# Reshaping a Minibinder Against a Pseudonocardia Beta-Lactamase Family Protein

Our starting design was a 73-residue minibinder that laid its first and third helices against a beta-lactamase family protein from Pseudonocardia. Every structure here was computed, and every binding outcome was inferred from those models rather than measured.

The target sequence: MLSWALLDTAADRWTGSANADTARTEAESTIKAWLAADTLRAAAEAGRPVTAAERADITAAVRTSDDAAAERLYRGLGRDASIARLEDVCEVDVETSRPGWWSFTRVTAVDAARILGCVRDRAPDWTGGAELLTDLASITPDGRSGIHTGLPGAVAEKNGWTLHGDGGWNLNCVLAWRERSLAVLTSYPAERGAGYGWAVCRDVADAVLAVEIPAGGTPAGDVLADGTPSGAGAHADGAG

The starting binder: MSPEEEAMEMVREILRMVIQGEDFSDPEVRETFRRKYEDARRFFESIEGIEIPLEDVLESFLELFENILEKNA

The two are predicted to dock like this:
Amino acid sequence: MLSWALLDTAADRWTGSANADTARTEAESTIKAWLAADTLRAAAEAGRPVTAAERADITAAVRTSDDAAAERLYRGLGRDASIARLEDVCEVDVETSRPGWWSFTRVTAVDAARILGCVRDRAPDWTGGAELLTDLASITPDGRSGIHTGLPGAVAEKNGWTLHGDGGWNLNCVLAWRERSLAVLTSYPAERGAGYGWAVCRDVADAVLAVEIPAGGTPAGDVLADGTPSGAGAHADGAG
Amino acid sequence: MSPEEEAMEMVREILRMVIQGEDFSDPEVRETFRRKYEDARRFFESIEGIEIPLEDVLESFLELFENILEKNA
């Protein structure tokens, strides 16, 4: 299964695969971005600081995709109560294949893109949000798609990649930058290997992003990048 | 340009019509889109030995275009 969606986060409009708003797969570790954001939201609404333990778990869950850290956040948030808040806060419709297990939250490509866009856009409203955005820009290499090198400005990214015991890969790429979010969802036989899913993410992104930029035009520039290497950009204007 | 790169470029040209929000209620837009889709599909099917990541990606885009044509028939 392959599903993808490109979202304009300001207008909440999307373009995507034929199945982008109907086909669901398990979110896997992509949901950790929401668990981190909900932890910040909960502290802010309670009028309390984020604890040192919470900050450490956010950093681990996001940067290294640490499952134990994500589980601690999830439990502290009331487990599936956090997923119910996701639906309300980010205006998405998610399902689960296994209640009480955050990784089995099932999403469409449109909603996966909405979730990361929502996290990125709402994080500045909460104490600790700048650090969360830094974490999303600083995920470790084993969890990166490579798509970020072609994108302008600060890029939030959180991916999920799991080989299931039934012999299937589930590999999801989600990125947000400027007023955009891209989700690529894949589910495929184990014999294709993890490299297949990462390559699908990159190939979809290369095609979609090459046509997003108007012919002969330059997108609105990244003028406030925080140390993103300048001049790394082939703009993805895909004329041969 | 390799045949794979050429197939992807044909797909990008059609995808641009979709992303830029062309008006598919316009018969001229639909006819242009249909011709481009049919040419891209034939070219894709003529290529031997496309690597499996790229082949599946190209097929996914061609299926999107076919679905747009069916919905606007």

On the binder's first helix, Leu15, Arg16 and Ile19 covered a patch formed by target Trp4, Thr15, Ala207, Val208 and Val211. On its third helix, Ile52, Pro53 and Asp56 gathered around target Tyr196, with Asp56 also reaching target Arg192. Binder Val57 and Phe61 followed the same target helix, while Ser60 and Leu64 met the neighbouring strand and loop.

We'll compare each variant with the incumbent, meaning the best design up to that point.

## 1. V57H

Binder Val57, on the third helix, sat against target Val200, Asp203 and Val204. Against the target, V57H made for a far worse predicted binder and was dropped. No reliable bound arrangement emerged, so we had no new contacts to inspect. Probably the larger, more polar histidine ring did not fit where valine had nestled between other valines.

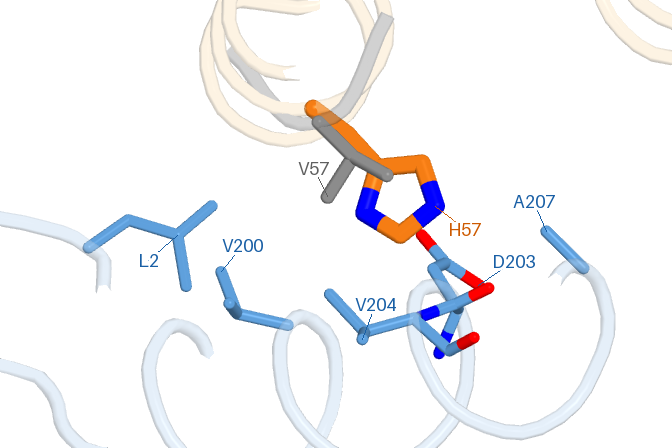
V57H laid onto the earlier pose, with the old side chain gray, the new one orange, and target residues including Val200, Asp203 and Val204 blue. Each close-up shows one of several predicted models, with close polar atoms joined by dashes; some don't hold up in repeat predictions, and the text doesn't count them.

## 2. Q20E

Binder Gln20, on the first helix, had no consistent partner on the target. Predicted affinity following Q20E turned out essentially unchanged, and the incumbent stayed. The binder shifted, but glutamate found no lasting contact either, which may explain why the added negative charge mattered so little.

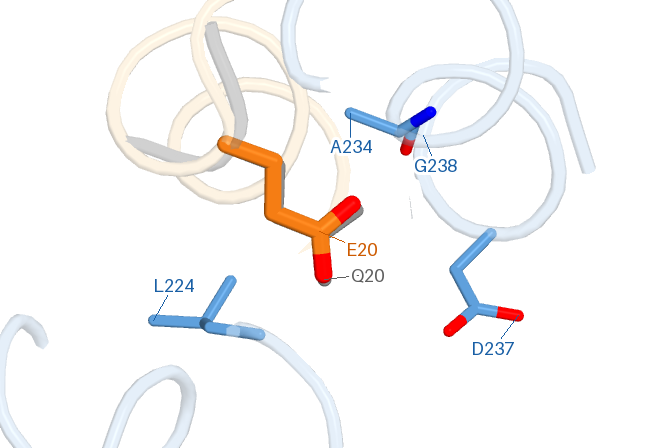
Q20E, with the old binder laid onto the new pose and target Leu224, Ala234, Asp237 and Gly238 drawn.

## 3. V57K

Here lysine replaced binder Val57, the residue resting on target Val200, Asp203 and Val204. Modelled target engagement was greatly reduced relative to the incumbent, so valine remained. Again the binder could not be placed with confidence. You might have expected lysine to pair with target Asp203, but burying a long, charged side chain among valines probably cost more than any pairing could repay.

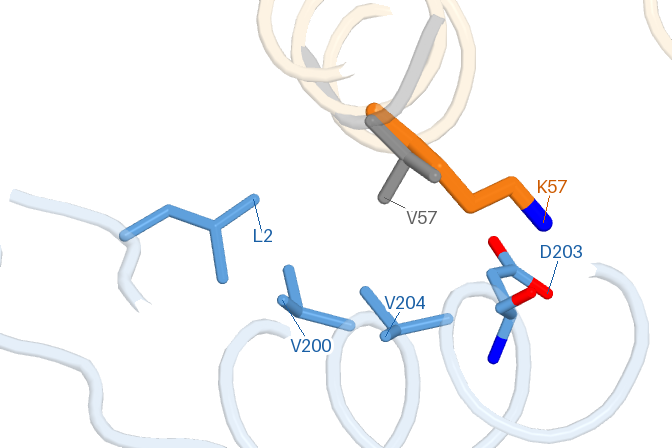
V57K laid onto the earlier pose, with target Leu2, Val200, Asp203 and Val204.

## 4. I19K

Binder Ile19, on the first helix, leaned on target Thr15, Val208 and Val211. The I19K change sharply decreased predicted affinity and was discarded. The binder adopted a different pose, in which the lysine formed a salt bridge with target Asp206. That bridge apparently could not replace the hydrophobic fit of isoleucine, a reminder that an attractive new contact can accompany a poorer interface.

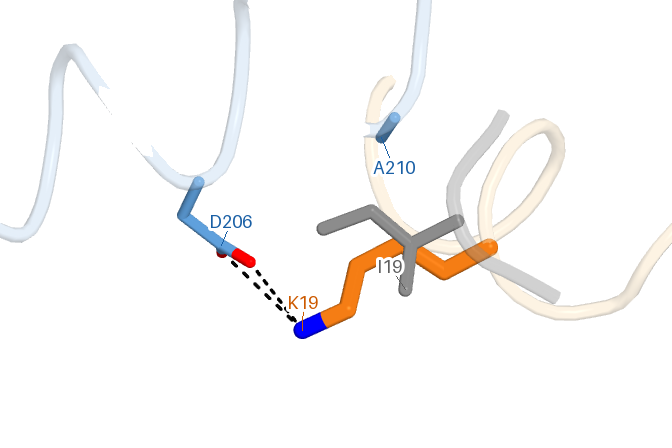
I19K, with the old binder laid onto the new pose and target Asp206 and Ala210 drawn.

## 5. V18T

Next door, binder Val18 only grazed target Thr15. My read on V18T from the models was a probable loss in affinity, and the incumbent stayed. Threonine grazed the same residue, so the contacts did not explain the loss. Trading a methyl group for a hydroxyl may have disturbed the binder's own packing.

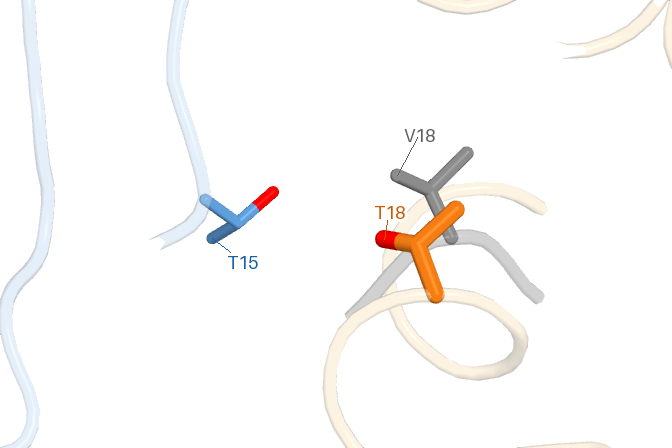
V18T, shown with target Thr15.

## 6. Q20R

This variant put arginine in place of binder Gln20, which lacked a stable target contact. Against the target, Q20R was predicted to perform on par with the incumbent, and it was not kept. Arginine also went without a regular partner, while the pose shifted and binder Leu15 left target Val208. The position seemed indifferent to either charge.

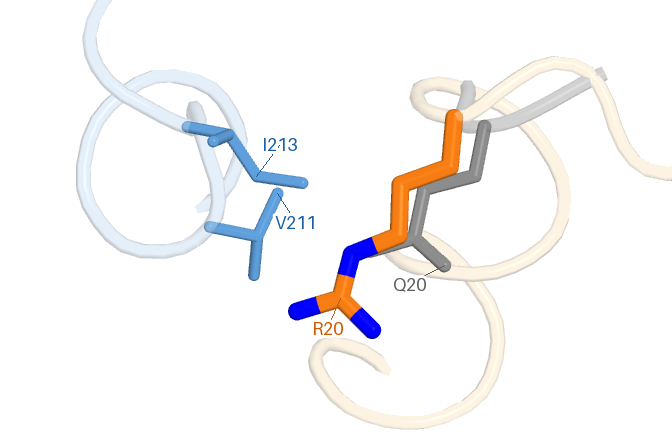
Q20R, shown with target Val211 and Ile213.

## 7. R12Y

Binder Arg12, on the first helix, brushed target Asp206, Ala207, Ala210 and Val211. In the models, R12Y made for a better binder, and it became the incumbent.

Tyrosine settled onto target Ala207, Ala210 and Val211. These small nonpolar side chains probably offered a better seat for a ring than for a flexible, charged arginine. The gain came even though binder Leu15 lost contact with target Val208, and binder Phe61 with target Val204.

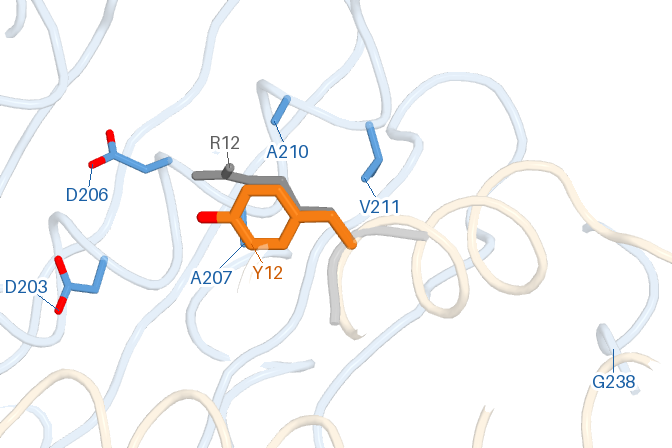
R12Y, shown with target residues including Asp206, Ala207, Ala210 and Val211.

## 8. P53A

In the incumbent, binder Pro53 lay near the start of the third helix, against target Tyr196, Ala199 and Val200. Predicted affinity following P53A turned out much higher, and the change was carried forward alongside R12Y.

Alanine kept the contacts with target Tyr196 and Ala199. The backbone of binder Leu54 gained a hydrogen bond to target Asp203, and binder Asp56 gained packing against target Tyr196. Removing proline's rigid ring plausibly let this end of the helix seat more comfortably. There were possible costs, too: binder Glu51 came near the like-charged target Asp203, and binder Ser60 left target Leu2.

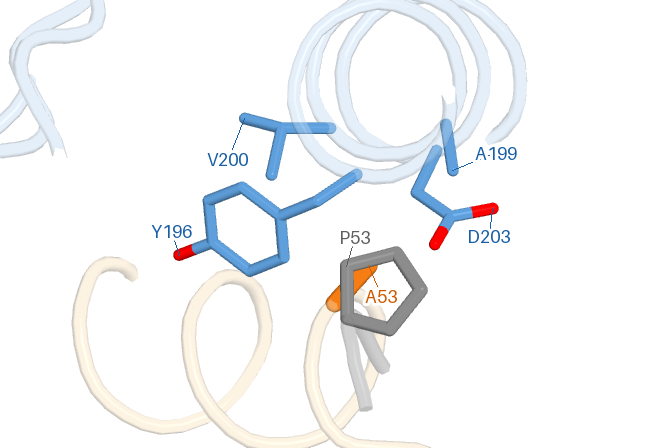
P53A, shown with target Tyr196, Ala199, Val200 and Asp203.

## 9. Q20R

Q20R returned on the updated incumbent, where binder Gln20 now skimmed target Val211 and Val223. Computed target engagement was comparable, so glutamine stayed. Arginine reached target Pro214, Ala220, Gly221 and Val223, but presumably too lightly to contribute much.

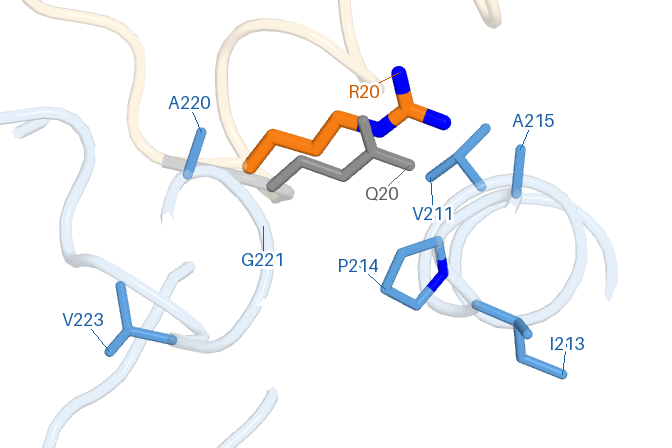
Q20R, shown with target residues including Val211, Pro214, Ala220, Gly221 and Val223.

## 10. I52P

Binder Ile52 began the third helix and rested on target Tyr196. The I52P change did not appreciably alter predicted affinity and was not adopted. Proline made only glancing contact with target Arg192 and Tyr196, and binder Asp56 lost its packing on that tyrosine. Meanwhile, binder Ala53 and Leu54 gained packing on target Val200 and Asp203, respectively. These exchanges may have balanced out, and proline is often tolerated where a helix begins.

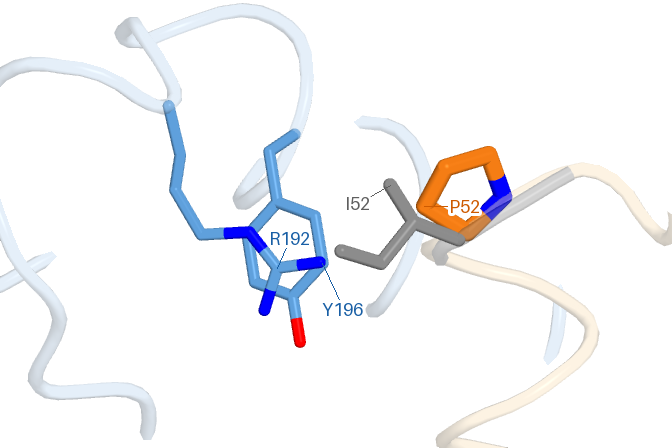
I52P, shown with target Arg192 and Tyr196.

## 11. S60N

Binder Ser60, midway along the third helix, formed a hydrogen bond with target Trp4. The S60N variant was predicted to perform far worse than the incumbent, so serine remained.

Asparagine kept that bond, packed against target Leu2 and hydrogen-bonded to its backbone. But look at the surroundings: the pose shifted, binder Leu54 lost its bond to target Asp203, and binder Asp56 and Leu64 lost packing on target Tyr196 and Trp4, respectively. The larger side chain probably made its local gains by unseating the helix.

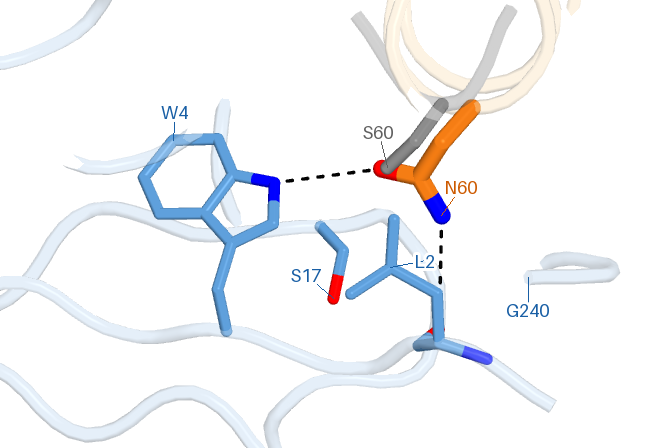
S60N, shown with target Leu2, Trp4, Ser17 and Gly240.

## 12. L64F

A turn further along, binder Leu64 lay against target Trp4 and Gly16. L64F made for a far worse binder in the predictions and was set aside. Phenylalanine touched the same residues, but the pose moved. Binder Met8 and Phe61 picked up target Ala207 and Val208, respectively, while target Asp203 lost both its bond to binder Leu54 and its proximity to binder Glu51. I suspect the ring was too bulky to preserve the earlier fit.

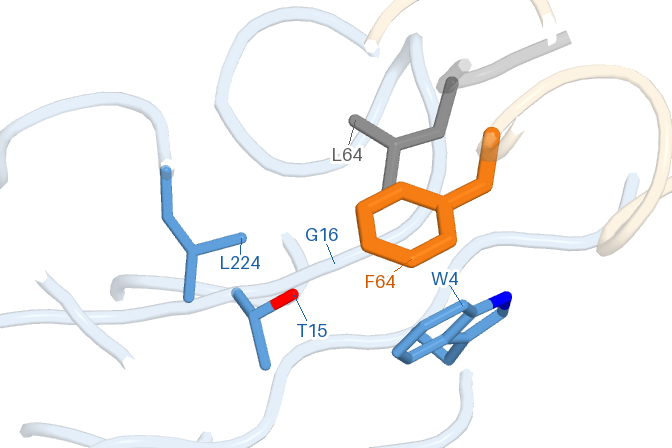
L64F, shown with target Trp4, Thr15, Gly16 and Leu224.

## 13. D56F

Binder Asp56, on the third helix, formed a salt bridge with target Arg192 and met target Tyr196 through both packing and a hydrogen bond. Computed affinity following D56F turned out much lower, and aspartate stayed.

Phenylalanine lay against target Met1, Leu2 and Tyr196 in a shifted pose. Binder Ser60 regained target Leu2, but binder Ala53 left target Ala199, and binder Leu54 lost its backbone bond. Extra nonpolar surface was apparently a poor substitute for well-matched polar partners.

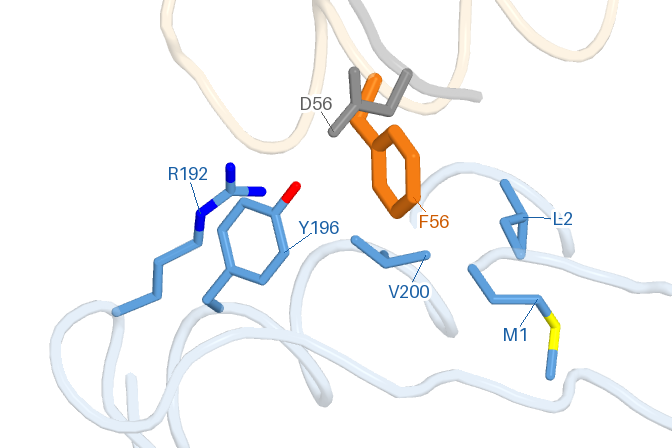
D56F, shown with target Met1, Leu2, Arg192, Tyr196 and Val200.

## 14. Y12F

Y12F removed the hydroxyl from binder Tyr12, which now rested on target Ala207 and Ala210. Predicted target engagement was reduced relative to the incumbent, so tyrosine remained. Phenylalanine kept both contacts and added target Asp206. Binder Met8 reached target Ala207, and binder Leu54 traded its hydrogen bond to target Asp203 for simple packing. The hydroxyl had shown no bond to the target, so the contacts offered no clear explanation.

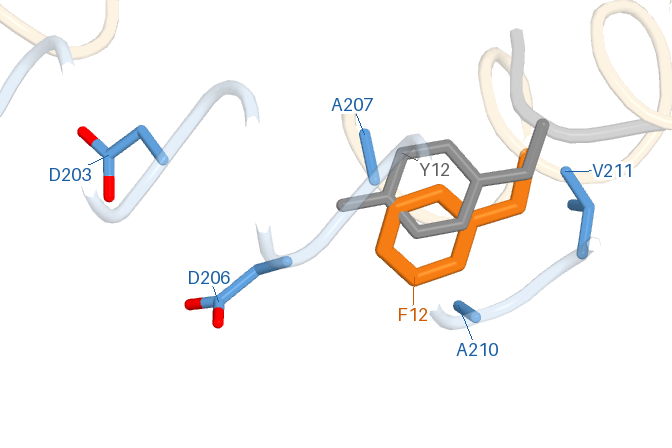
Y12F, shown with target Asp203, Asp206, Ala207, Ala210 and Val211.

## 15. I68N

Binder Ile68, late in the third helix, made no persistent contact with the target. The I68N change greatly decreased predicted affinity and was rejected. Asparagine had no steady partner either, yet the pose shifted. Among other rearrangements, binder Tyr12 and Leu15 came off target Ala207, while binder Met8 moved onto target Asp206 and Ala207. The effect was presumably indirect: isoleucine may have supported the binder's fold in a way that polar asparagine, a poor helix former, could not.

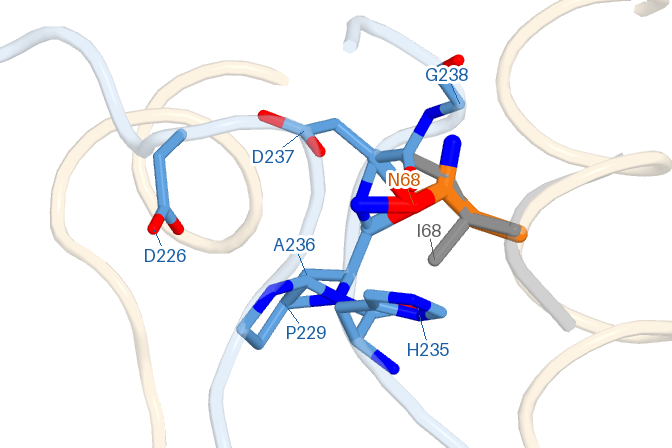
I68N, shown with target residues including Asp226, Pro229, His235 and Asp237.

## 16. Y12M

Methionine replaced binder Tyr12, the first-helix residue lying on target Ala207 and Ala210. The Y12M variant was predicted to perform on par with the incumbent, which was retained. Methionine settled against target Ala207 and Val211. Binder Leu15 moved from target Ala207 to Val208, which binder Phe61 also reached. This fresh hydrophobic packing may have compensated for the loss of binder Leu54's backbone bond, and the result suggested that neither that bond nor an aromatic ring here was indispensable.

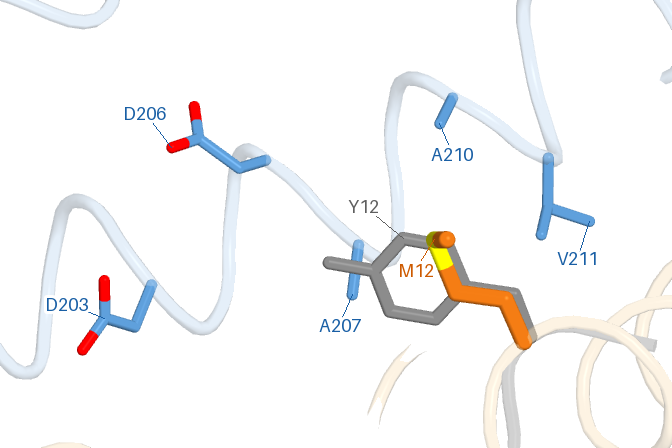
Y12M, shown with target Asp203, Asp206, Ala207, Ala210 and Val211.

## The final design and what this target wants

The best design overall was R12Y/P53A. It was predicted to bind far better than the starting design, with a confidently modelled interface.

Its sequence: MSPEEEAMEMVYEILRMVIQGEDFSDPEVRETFRRKYEDARRFFESIEGIEIALEDVLESFLELFENILEKNA

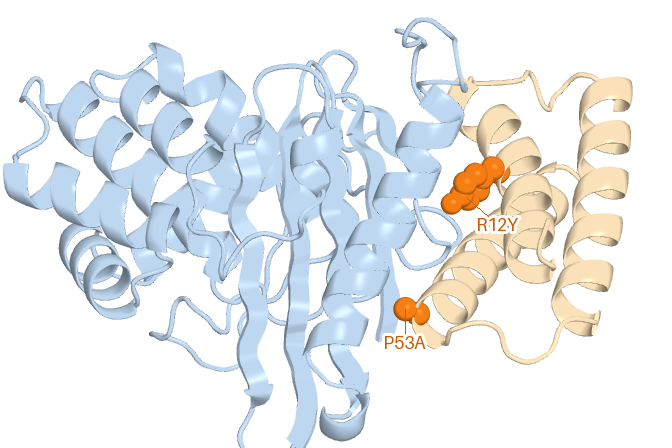
The whole final complex, with the target pale blue, the binder pale orange, and the R12Y/P53A side chains as orange spheres.

So what should you take away? On the binder's first helix, the predictions favored largely nonpolar side chains facing target Ala207, Ala210 and Val211. That meant isoleucine over lysine at position 19, and tyrosine or methionine at position 12, although phenylalanine fell short for unclear reasons. Binder Leu15, Arg16 and Phe61 also lined the interface but were never varied.

On the binder's third helix, the predictions favored compact, well-matched residues: alanine at 53 against target Tyr196 and Ala199, aspartate at 56 pairing with target Arg192 and Tyr196, valine at 57 against target Val200 and Val204, and serine at 60 and leucine at 64 beside target Trp4. Binder positions 20 and 52 tolerated the changes tried, without benefit.

The models argued against large polar residues at binder position 57, extra bulk at 60 or 64, and giving up the polar pairing at 56. They also favored keeping binder Val18 and Ile68 hydrophobic, even though those residues had little direct contact with the target.